An arginine on a helix of the target, a TIGR02436 family protein from Prevotellaceae, was the most distinctive residue of the site, contacted by both chains of the starting antibody Fv. All structures and binding outcomes described here were computed, and none was measured.

Target sequence: MKELNDNVVVMKSMDFAVRCVRLAKYLRDTHHEYDLASQILCSGTSVGANVREALRGQSRADFRARMNISLREANESQYWLDLLSRVGLISEREYQSLFADCTELCKLLMAIVKSTAQNNVNGTPK

Starting Fv: VH: QVQLVQSGAEVKKPGASVKVSCKAFGYNFLYYLVHWVRQAPGQGLEWVGWIFAKTGKARYAQKFQGRVTMTRDTSISTAYMELSRLRSDDTAVYYCAREKLFVGSAFHSWGQGTMVTVSS VL: DIQMTQSPSSVSASVGDRVTIACQASQYIFGFFNWYQQRPGKAPQLLIYKASYLKSGVPSRFSGSGSGTDFTLTINSLQPEDFATYYCQQSKYSPLTFGGGTKLEIK

Structure prediction before any mutation:
Amino acid sequence: MKELNDNVVVMKSMDFAVRCVRLAKYLRDTHHEYDLASQILCSGTSVGANVREALRGQSRADFRARMNISLREANESQYWLDLLSRVGLISEREYQSLFADCTELCKLLMAIVKSTAQNNVNGTPK
Amino acid sequence: QVQLVQSGAEVKKPGASVKVSCKAFGYNFLYYLVHWVRQAPGQGLEWVGWIFAKTGKARYAQKFQGRVTMTRDTSISTAYMELSRLRSDDTAVYYCAREKLFVGSAFHSWGQGTMVTVSS
Amino acid sequence: DIQMTQSPSSVSASVGDRVTIACQASQYIFGFFNWYQQRPGKAPQLLIYKASYLKSGVPSRFSGSGSGTDFTLTINSLQPEDFATYYCQQSKYSPLTFGGGTKLEIK
């Protein structure tokens, strides 16, 4: 890893995963909500798992592809958080706190994916 | 033993600012919201806002937007509330209270309160 | 903002009495509803959260019930230490809002 952002996204994706584990436990223990708990746990922990896979990539294309998968999981996590708030399983401030963490991850991952995109030098950008 | 210890009473003139502190003991400060709630003499409870200790992000009741700032110092486990452009109807006891996210959405522990008196 | 209308504003009762305090939210709050007790000169203390869950250490003579917008605190067999002011609170939405309080006085 050569960029400072890669260290930051590793730390923040782990922090987000830990918080999703705590949320999933709360949903199961307090609300007996197992299906939505499983969904947010899976997508929320997959963000960091795919970041870790990307760091082991053999090529720039593989790294970008893995980071793009991580971004998809972060976007899916935003959906589950929206749903949990709308159905009254978490408070507005619980939603806002974790959604902000997830949004920051989406921004970081999007920047990483964009910065690793390959441009055609021979006059056809894109 | 969980404890929230607030700074001492303050007497201020209209137009001044006050900064109240709330030092946390006996728990991991980073995992909690700190709420601020005030109570004018003989009156009920009024929510001012919260700050999330881990991120420093805060939300304020609209009534206080533009006059209140909440901050924290994680190295000493202390939250702060600063209220500016004070007026006589800001006279109240100001409480800090903690809420752990994803537990029960309630204020499980409260500070002892800080009396802020605004008078000419 | 969600208004929390608490009634009565005061009640006089004797030790051993059963007391009921009501609180109504102006909107649906999904059970994000709490009761606090405040003794004179002291900070409030959490009594009941999520409408019906007793905080650890709170005597079983206290109970909470309700759903949607209508919530009730019941104190069975009133004790001398129960004479205080009680506040309801919604905690689903910002701003978090409290009822006006119910002062429980000894008869």

Binder residues carry the prefix H: (heavy chain) or L: (light chain), and target residues carry none. Numbering is sequential along each chain and follows no antibody convention.

In the starting model, that arginine, R93, lay against H:L33, H:W50 and L:L96, formed a salt bridge with H:E99 and hydrogen-bonded to the backbone of L:S91. H:F102 sat among L23, Y26, I90, E94 and L98, while L:F30, L:F32 and L:K92 engaged the stretch from S85 to E92. Each step was made on, and compared with, the working design, meaning the best design up to that point.

## Step 1: CDR-H3

H:G104->D outperformed the starting design in silico and became the working design. The glycine had only grazed Y26, and the aspartate made no stable target contact. Nearby, the backbones of H:F102 and H:S105 gained hydrogen bonds to R22 and R93, respectively, while L:K50 lost its bond to target H31. The benefit may have been indirect, with the loop settling differently once a flexible glycine was replaced.

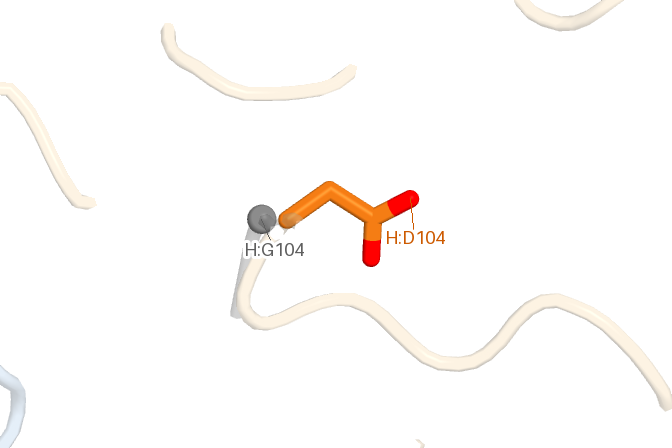
H:G104->D, with the old residue in gray and the new in orange; target residues, blue in close-ups, are too distant to appear here. Throughout, dashed lines are the polar contacts of just the one model drawn; a bond that most other predictions lack is treated as absent in the text.

## Step 2: CDR-H2 and CDR-L2

With H:T55->N/L:K50->I, the variant outperformed the working design in silico, and both substitutions were kept. L:I50 exchanged the lysine's hydrogen bond to Y26 for packing against T30, whose methyl group suits an aliphatic partner. L:Y53 also came to rest on T30 and bonded to its backbone, and L:F32 reached L89, although H:F52 left R19. H:T55 had brushed D101, whereas H:N55 had no steady partner. The contacts pointed to the light chain, but neither substitution was tested alone.

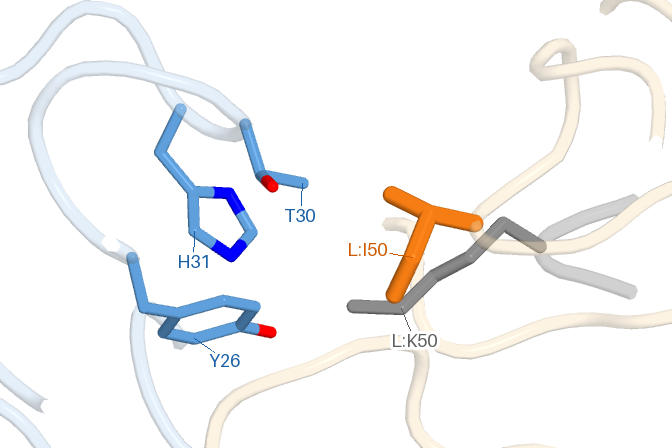
L:K50->I, shown with target residues Y26, T30 and H31.

## Step 3: CDR-H2

H:K54->H underperformed by a wide margin in silico and was discarded. The lysine had been marginally in contact with D15; the histidine lay against A100 instead, and L:I50 lost its contact with T30. Removing a positive charge near the acidic D15 may have been costly, though so faint a contact hardly explained the size of the drop.

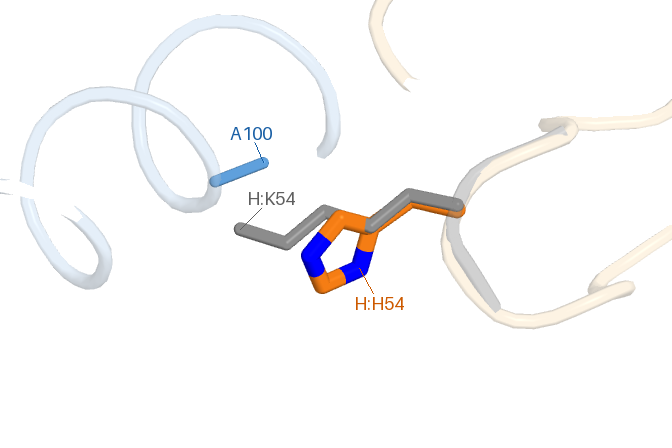
H:K54->H beside target A100, with the earlier binder superposed on the new pose.

## Step 4: CDR-H1 and CDR-H3

The pair H:Y31->R/H:V103->G underperformed in silico, leaving the working design unchanged. H:Y31 had lacked a stable contact, whereas the arginine pressed against R22, bringing two positive charges together. H:G103 retained the valine's faint contacts with Y26 and E94 but not T30. In the light chain, L:F32 left L89, L:I50 left T30, and L:Y53 lost its hydrogen bond. Charge repulsion was plausible, but this step could not separate the two substitutions.

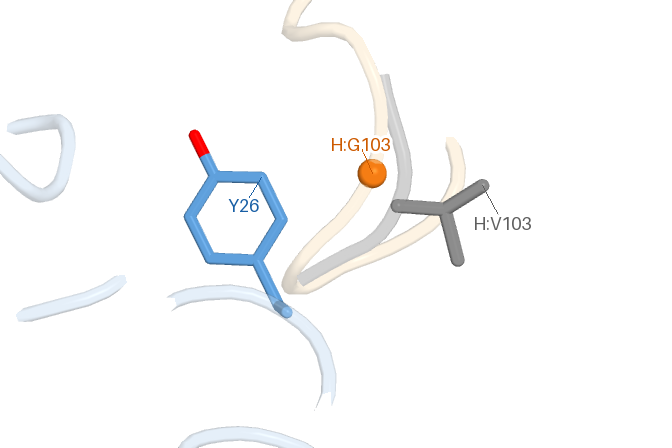
H:V103->G, shown with target Y26.

## Step 5: CDR-H1

Made alone, H:Y31->R also underperformed in silico and was dropped. The arginine again met R22, and the same light-chain contacts disappeared, while H:F52 regained R19. This substitution was therefore sufficient for a loss, probably because a cation is poorly suited to a place beside R22.

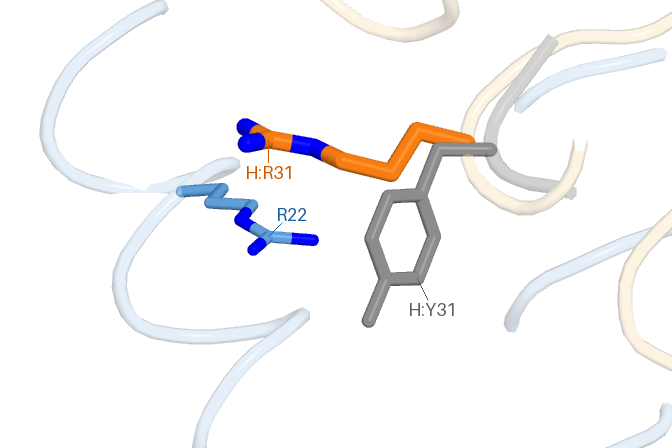
H:Y31->R next to target R22.

## Step 6: CDR-H1

H:L33->F strongly underperformed the working design in silico and was not adopted at this step. The leucine had packed against R93, and the larger ring reached both R93 and E94. However, L:S91 lost a hydrogen bond to R93, and L:Y53 lost both its packing and its bond at T30. In these surroundings, the added bulk seemed to be accommodated at the light chain's expense.

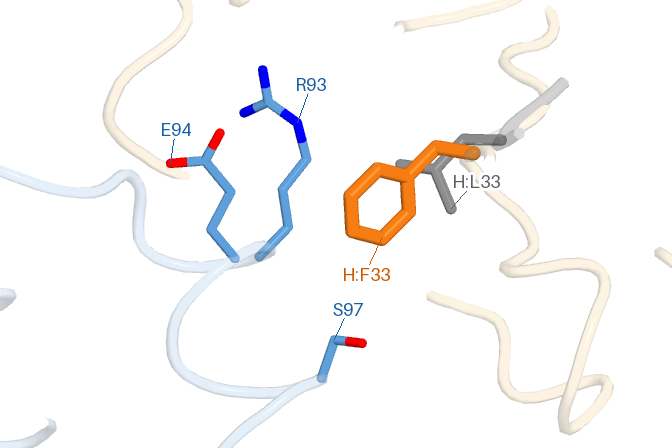
H:L33->F, shown with target R93, E94 and S97.

## Step 7: CDR-L2 and CDR-L3

For L:Y53->S/L:Y93->S/L:S94->T/L:L96->V, the result was marked underperformance in silico, and the set was rejected. L:S53 did not hold T30 as the tyrosine had, and L:S93 only skimmed E92, against which L:Y93 had packed. L:T94 added a side-chain hydrogen bond to E92, and L:V96, like the leucine, scarcely reached R93. The heavy chain gained packing at R19 and R93, but L:F32, L:I50 and L:K92 lost contacts with L89, T30 and S85, respectively. Loss of aromatic surface was a likely contributor, although no single substitution could be blamed.

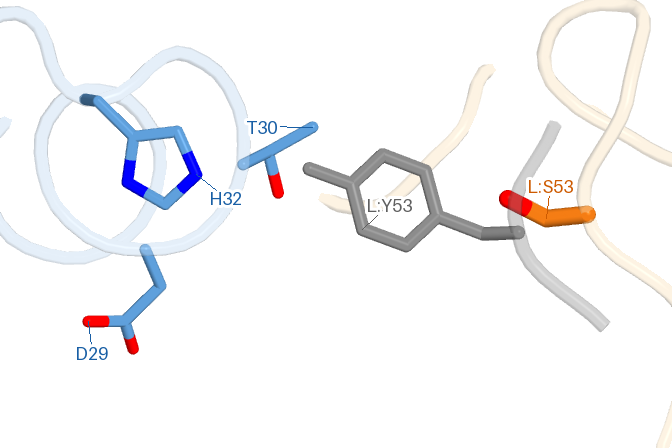
L:Y53->S near target residues D29, T30 and H32.

## Step 8: CDR-H3

H:V103->P underperformed heavily in silico and was set aside. The valine had lightly touched Y26, T30 and E94; the proline packed against R22, and the binder shifted on the target. CDR-H2 gained contacts with Q96, S97 and A100, but H:F102 lost its packing on I90 and its backbone hydrogen bond to E94. Proline restricts backbone geometry and may have pulled the adjacent phenylalanine out of position.

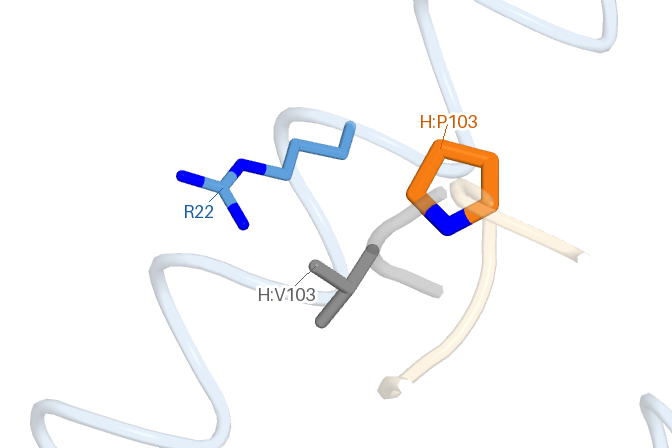
H:V103->P beside target R22, with the earlier binder overlaid on the new pose.

## Step 9: Both chains

The variant H:F52->D/H:L101->Y/L:Y53->T/L:Y93->S greatly underperformed in silico, so the working design stood. H:D52 remained at the fringe of S97, H:Y101 packed against E94 and L:S93 against E92, much as their predecessors had. L:T53, however, gave up the tyrosine's hold on T30. Hydrogen bonds also vanished from L:S91 to R93 and from L:K92 to the backbones of S85 and I90. The weakened light-chain network may have caused the decline, but its source was not isolated.

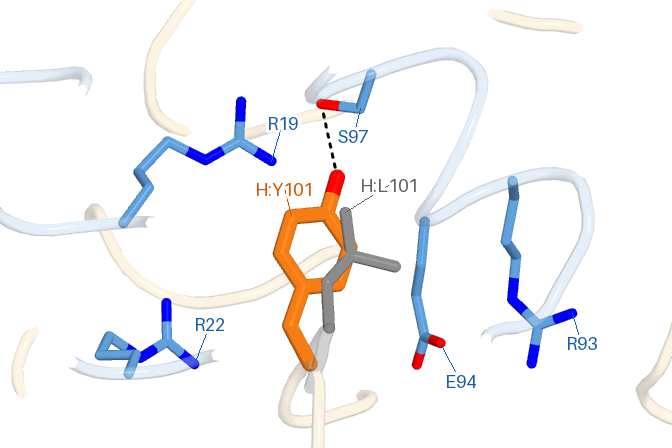
H:L101->Y among target R19, R22, R93, E94 and S97.

## Step 10: Both chains

H:E99->Y/L:Y53->Q/L:S91->H/L:K92->I underperformed severely in silico and was discarded. The variant could not be placed reliably on the target, so its contacts were unknown. Previously, H:E99 had formed the salt bridge with R93, L:S91 had bonded to the same arginine, L:K92 to the backbones of S85, I90 and E92, and L:Y53 to that of T30. Replacing these polar partners together probably removed much of what oriented the Fv.

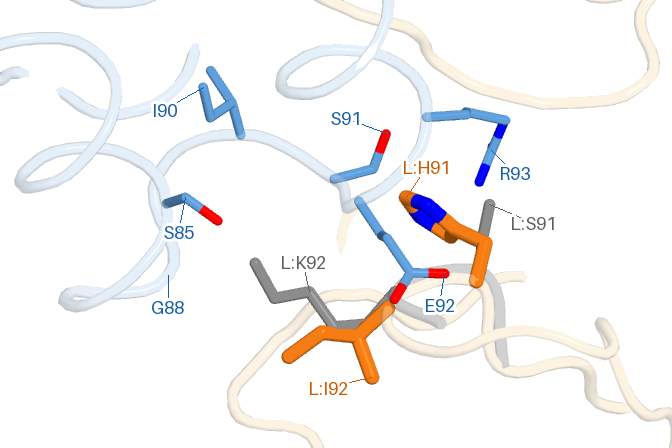
L:K92->I and L:S91->H, with the variant superposed on the earlier design's pose near target S85, I90, E92 and R93.

## Step 11: CDR-H3 and CDR-L2

After H:S105->V/L:Y53->T, the design underperformed in silico, and neither substitution was retained. H:V105 packed against Y26, where the serine had made only glancing contacts, but L:T53 again failed to engage T30. A hydrogen bond from L:S91 to R93 and the packing of L:Y93 on E92 were also lost. Every variant lacking L:Y53 had fared worse, suggesting that the ring was useful, although it was never replaced alone.

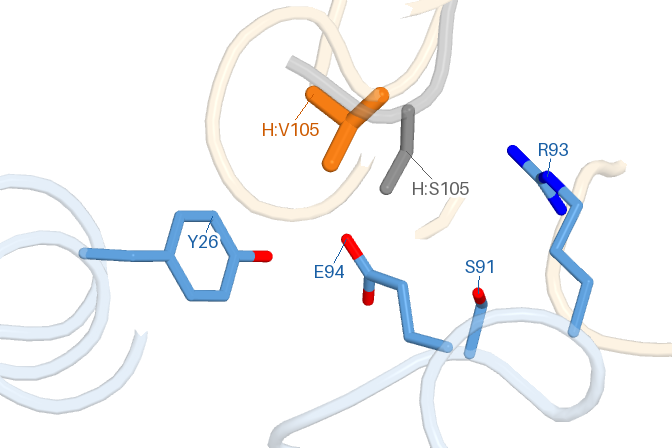
H:S105->V, shown with target Y26, S91, R93 and E94.

## Step 12: CDR-H3

H:L101->I underperformed by a large margin in silico and was not kept. Both isomers packed against E94, and no other contact changed, so the contacts did not explain the result. Branching closer to the backbone may have suited this loop poorly.

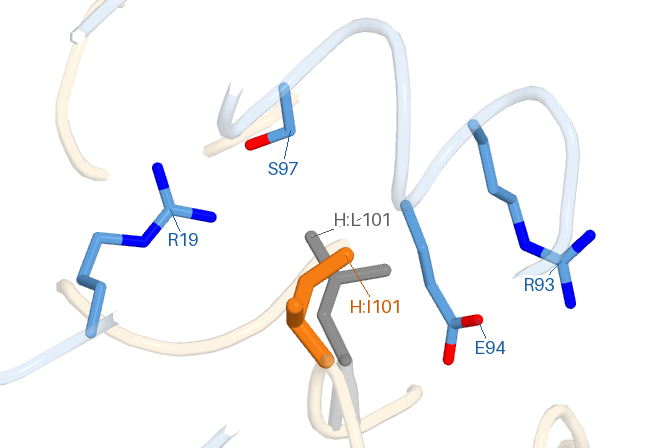
H:L101->I, shown with target R19, R93, E94 and S97.

## Step 13: Heavy-chain CDRs

H:L33->F/H:F52->D/H:K57->L/H:V103->G outperformed the working design in silico, and all four substitutions were carried forward. H:F33 extended the leucine's packing from R93 to E94 and S97. H:D52, replacing a ring that had grazed S97, hydrogen-bonded to that serine and formed a salt bridge with R19. H:L57 packed against S97, whereas the lysine had lacked a steady partner, and H:G103 stayed peripheral. Elsewhere, H:Y31, H:H35 and H:K54 gained packing on R22, R93 and D15, respectively, while H:E99, H:L101 and H:F102 lost theirs on R93, E94 and I90.

Three of these substitutions had appeared in underperforming variants, and H:D52 had made no salt bridge in step 9. Their value thus appeared to depend on context, perhaps through a joint fit around S97. H:K57->L was the only new substitution, but it was not tested alone.

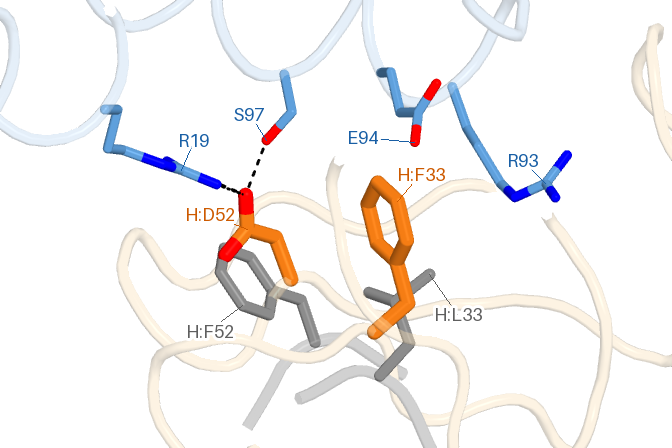
H:L33->F and H:F52->D, shown with target R19, R93, E94 and S97.

## Step 14: CDR-L3

L:S94->G roughly matched the working design in silico, and the serine was retained. Both residues bonded to E92 through their backbone, which may explain why the side chain was dispensable. L:S91 gained a hydrogen bond to R93 without evident benefit.

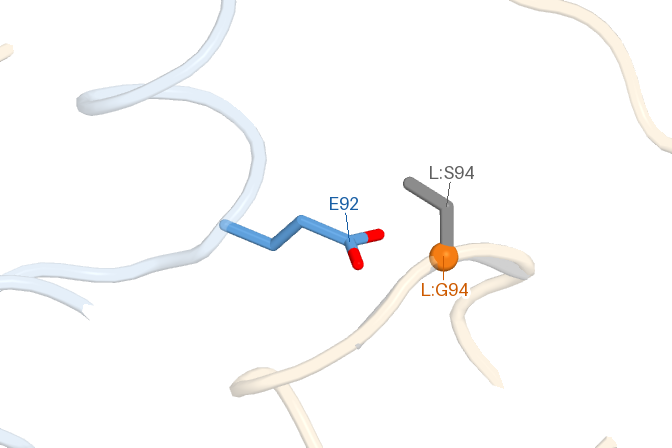
L:S94->G beside target E92.

## Final design and target preferences

The design from step 13 was the best overall. It far outperformed the starting Fv in silico, with a confidently predicted interface, and carried H:L33->F/H:F52->D/H:T55->N/H:K57->L/H:V103->G/H:G104->D/L:K50->I.

Final Fv: VH: QVQLVQSGAEVKKPGASVKVSCKAFGYNFLYYFVHWVRQAPGQGLEWVGWIDAKNGLARYAQKFQGRVTMTRDTSISTAYMELSRLRSDDTAVYYCAREKLFGDSAFHSWGQGTMVTVSS VL: DIQMTQSPSSVSASVGDRVTIACQASQYIFGFFNWYQQRPGKAPQLLIYIASYLKSGVPSRFSGSGSGTDFTLTINSLQPEDFATYYCQQSKYSPLTFGGGTKLEIK

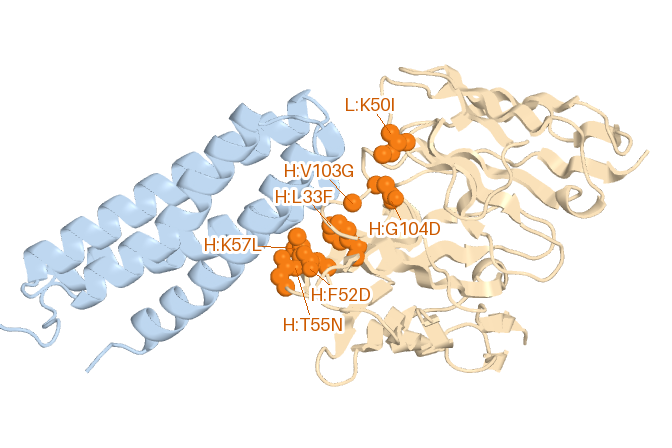
The whole final complex, with the target in pale blue, the binder in pale orange and side chains that differ from the start as orange spheres.

The predictions favored enclosing R93 with an acid at H:99, rings at H:35 and H:50, a leucine at L:96 and the backbone of L:S91. An aromatic residue at H:102 covered the hydrophobic patch of L23, Y26 and L98. On the light chain, aromatics at L:30, L:32 and L:93 packed along V87 to E92, and a lysine at L:92 bonded to the target backbone. Several of these roles rested on modelled contacts alone.

In CDR-H2, the favored design paired H:D52 with R19 and H:K54 with D15, while H:N55 hydrogen-bonded to S97 and D101 and H:L57 packed against S97. Phenylalanine at H:33 was favored only together with H:D52, H:L57 and H:G103. The predictions also preferred aspartate to glycine at H:104 and, less certainly, supported isoleucine at L:50 and tyrosine at L:53, whereas L:94 needed no side chain. They disfavored arginine at H:31 beside R22, histidine at H:54, isoleucine at H:101, proline at H:103, and the joint replacement of the polar residues that held R93 and the adjoining loop.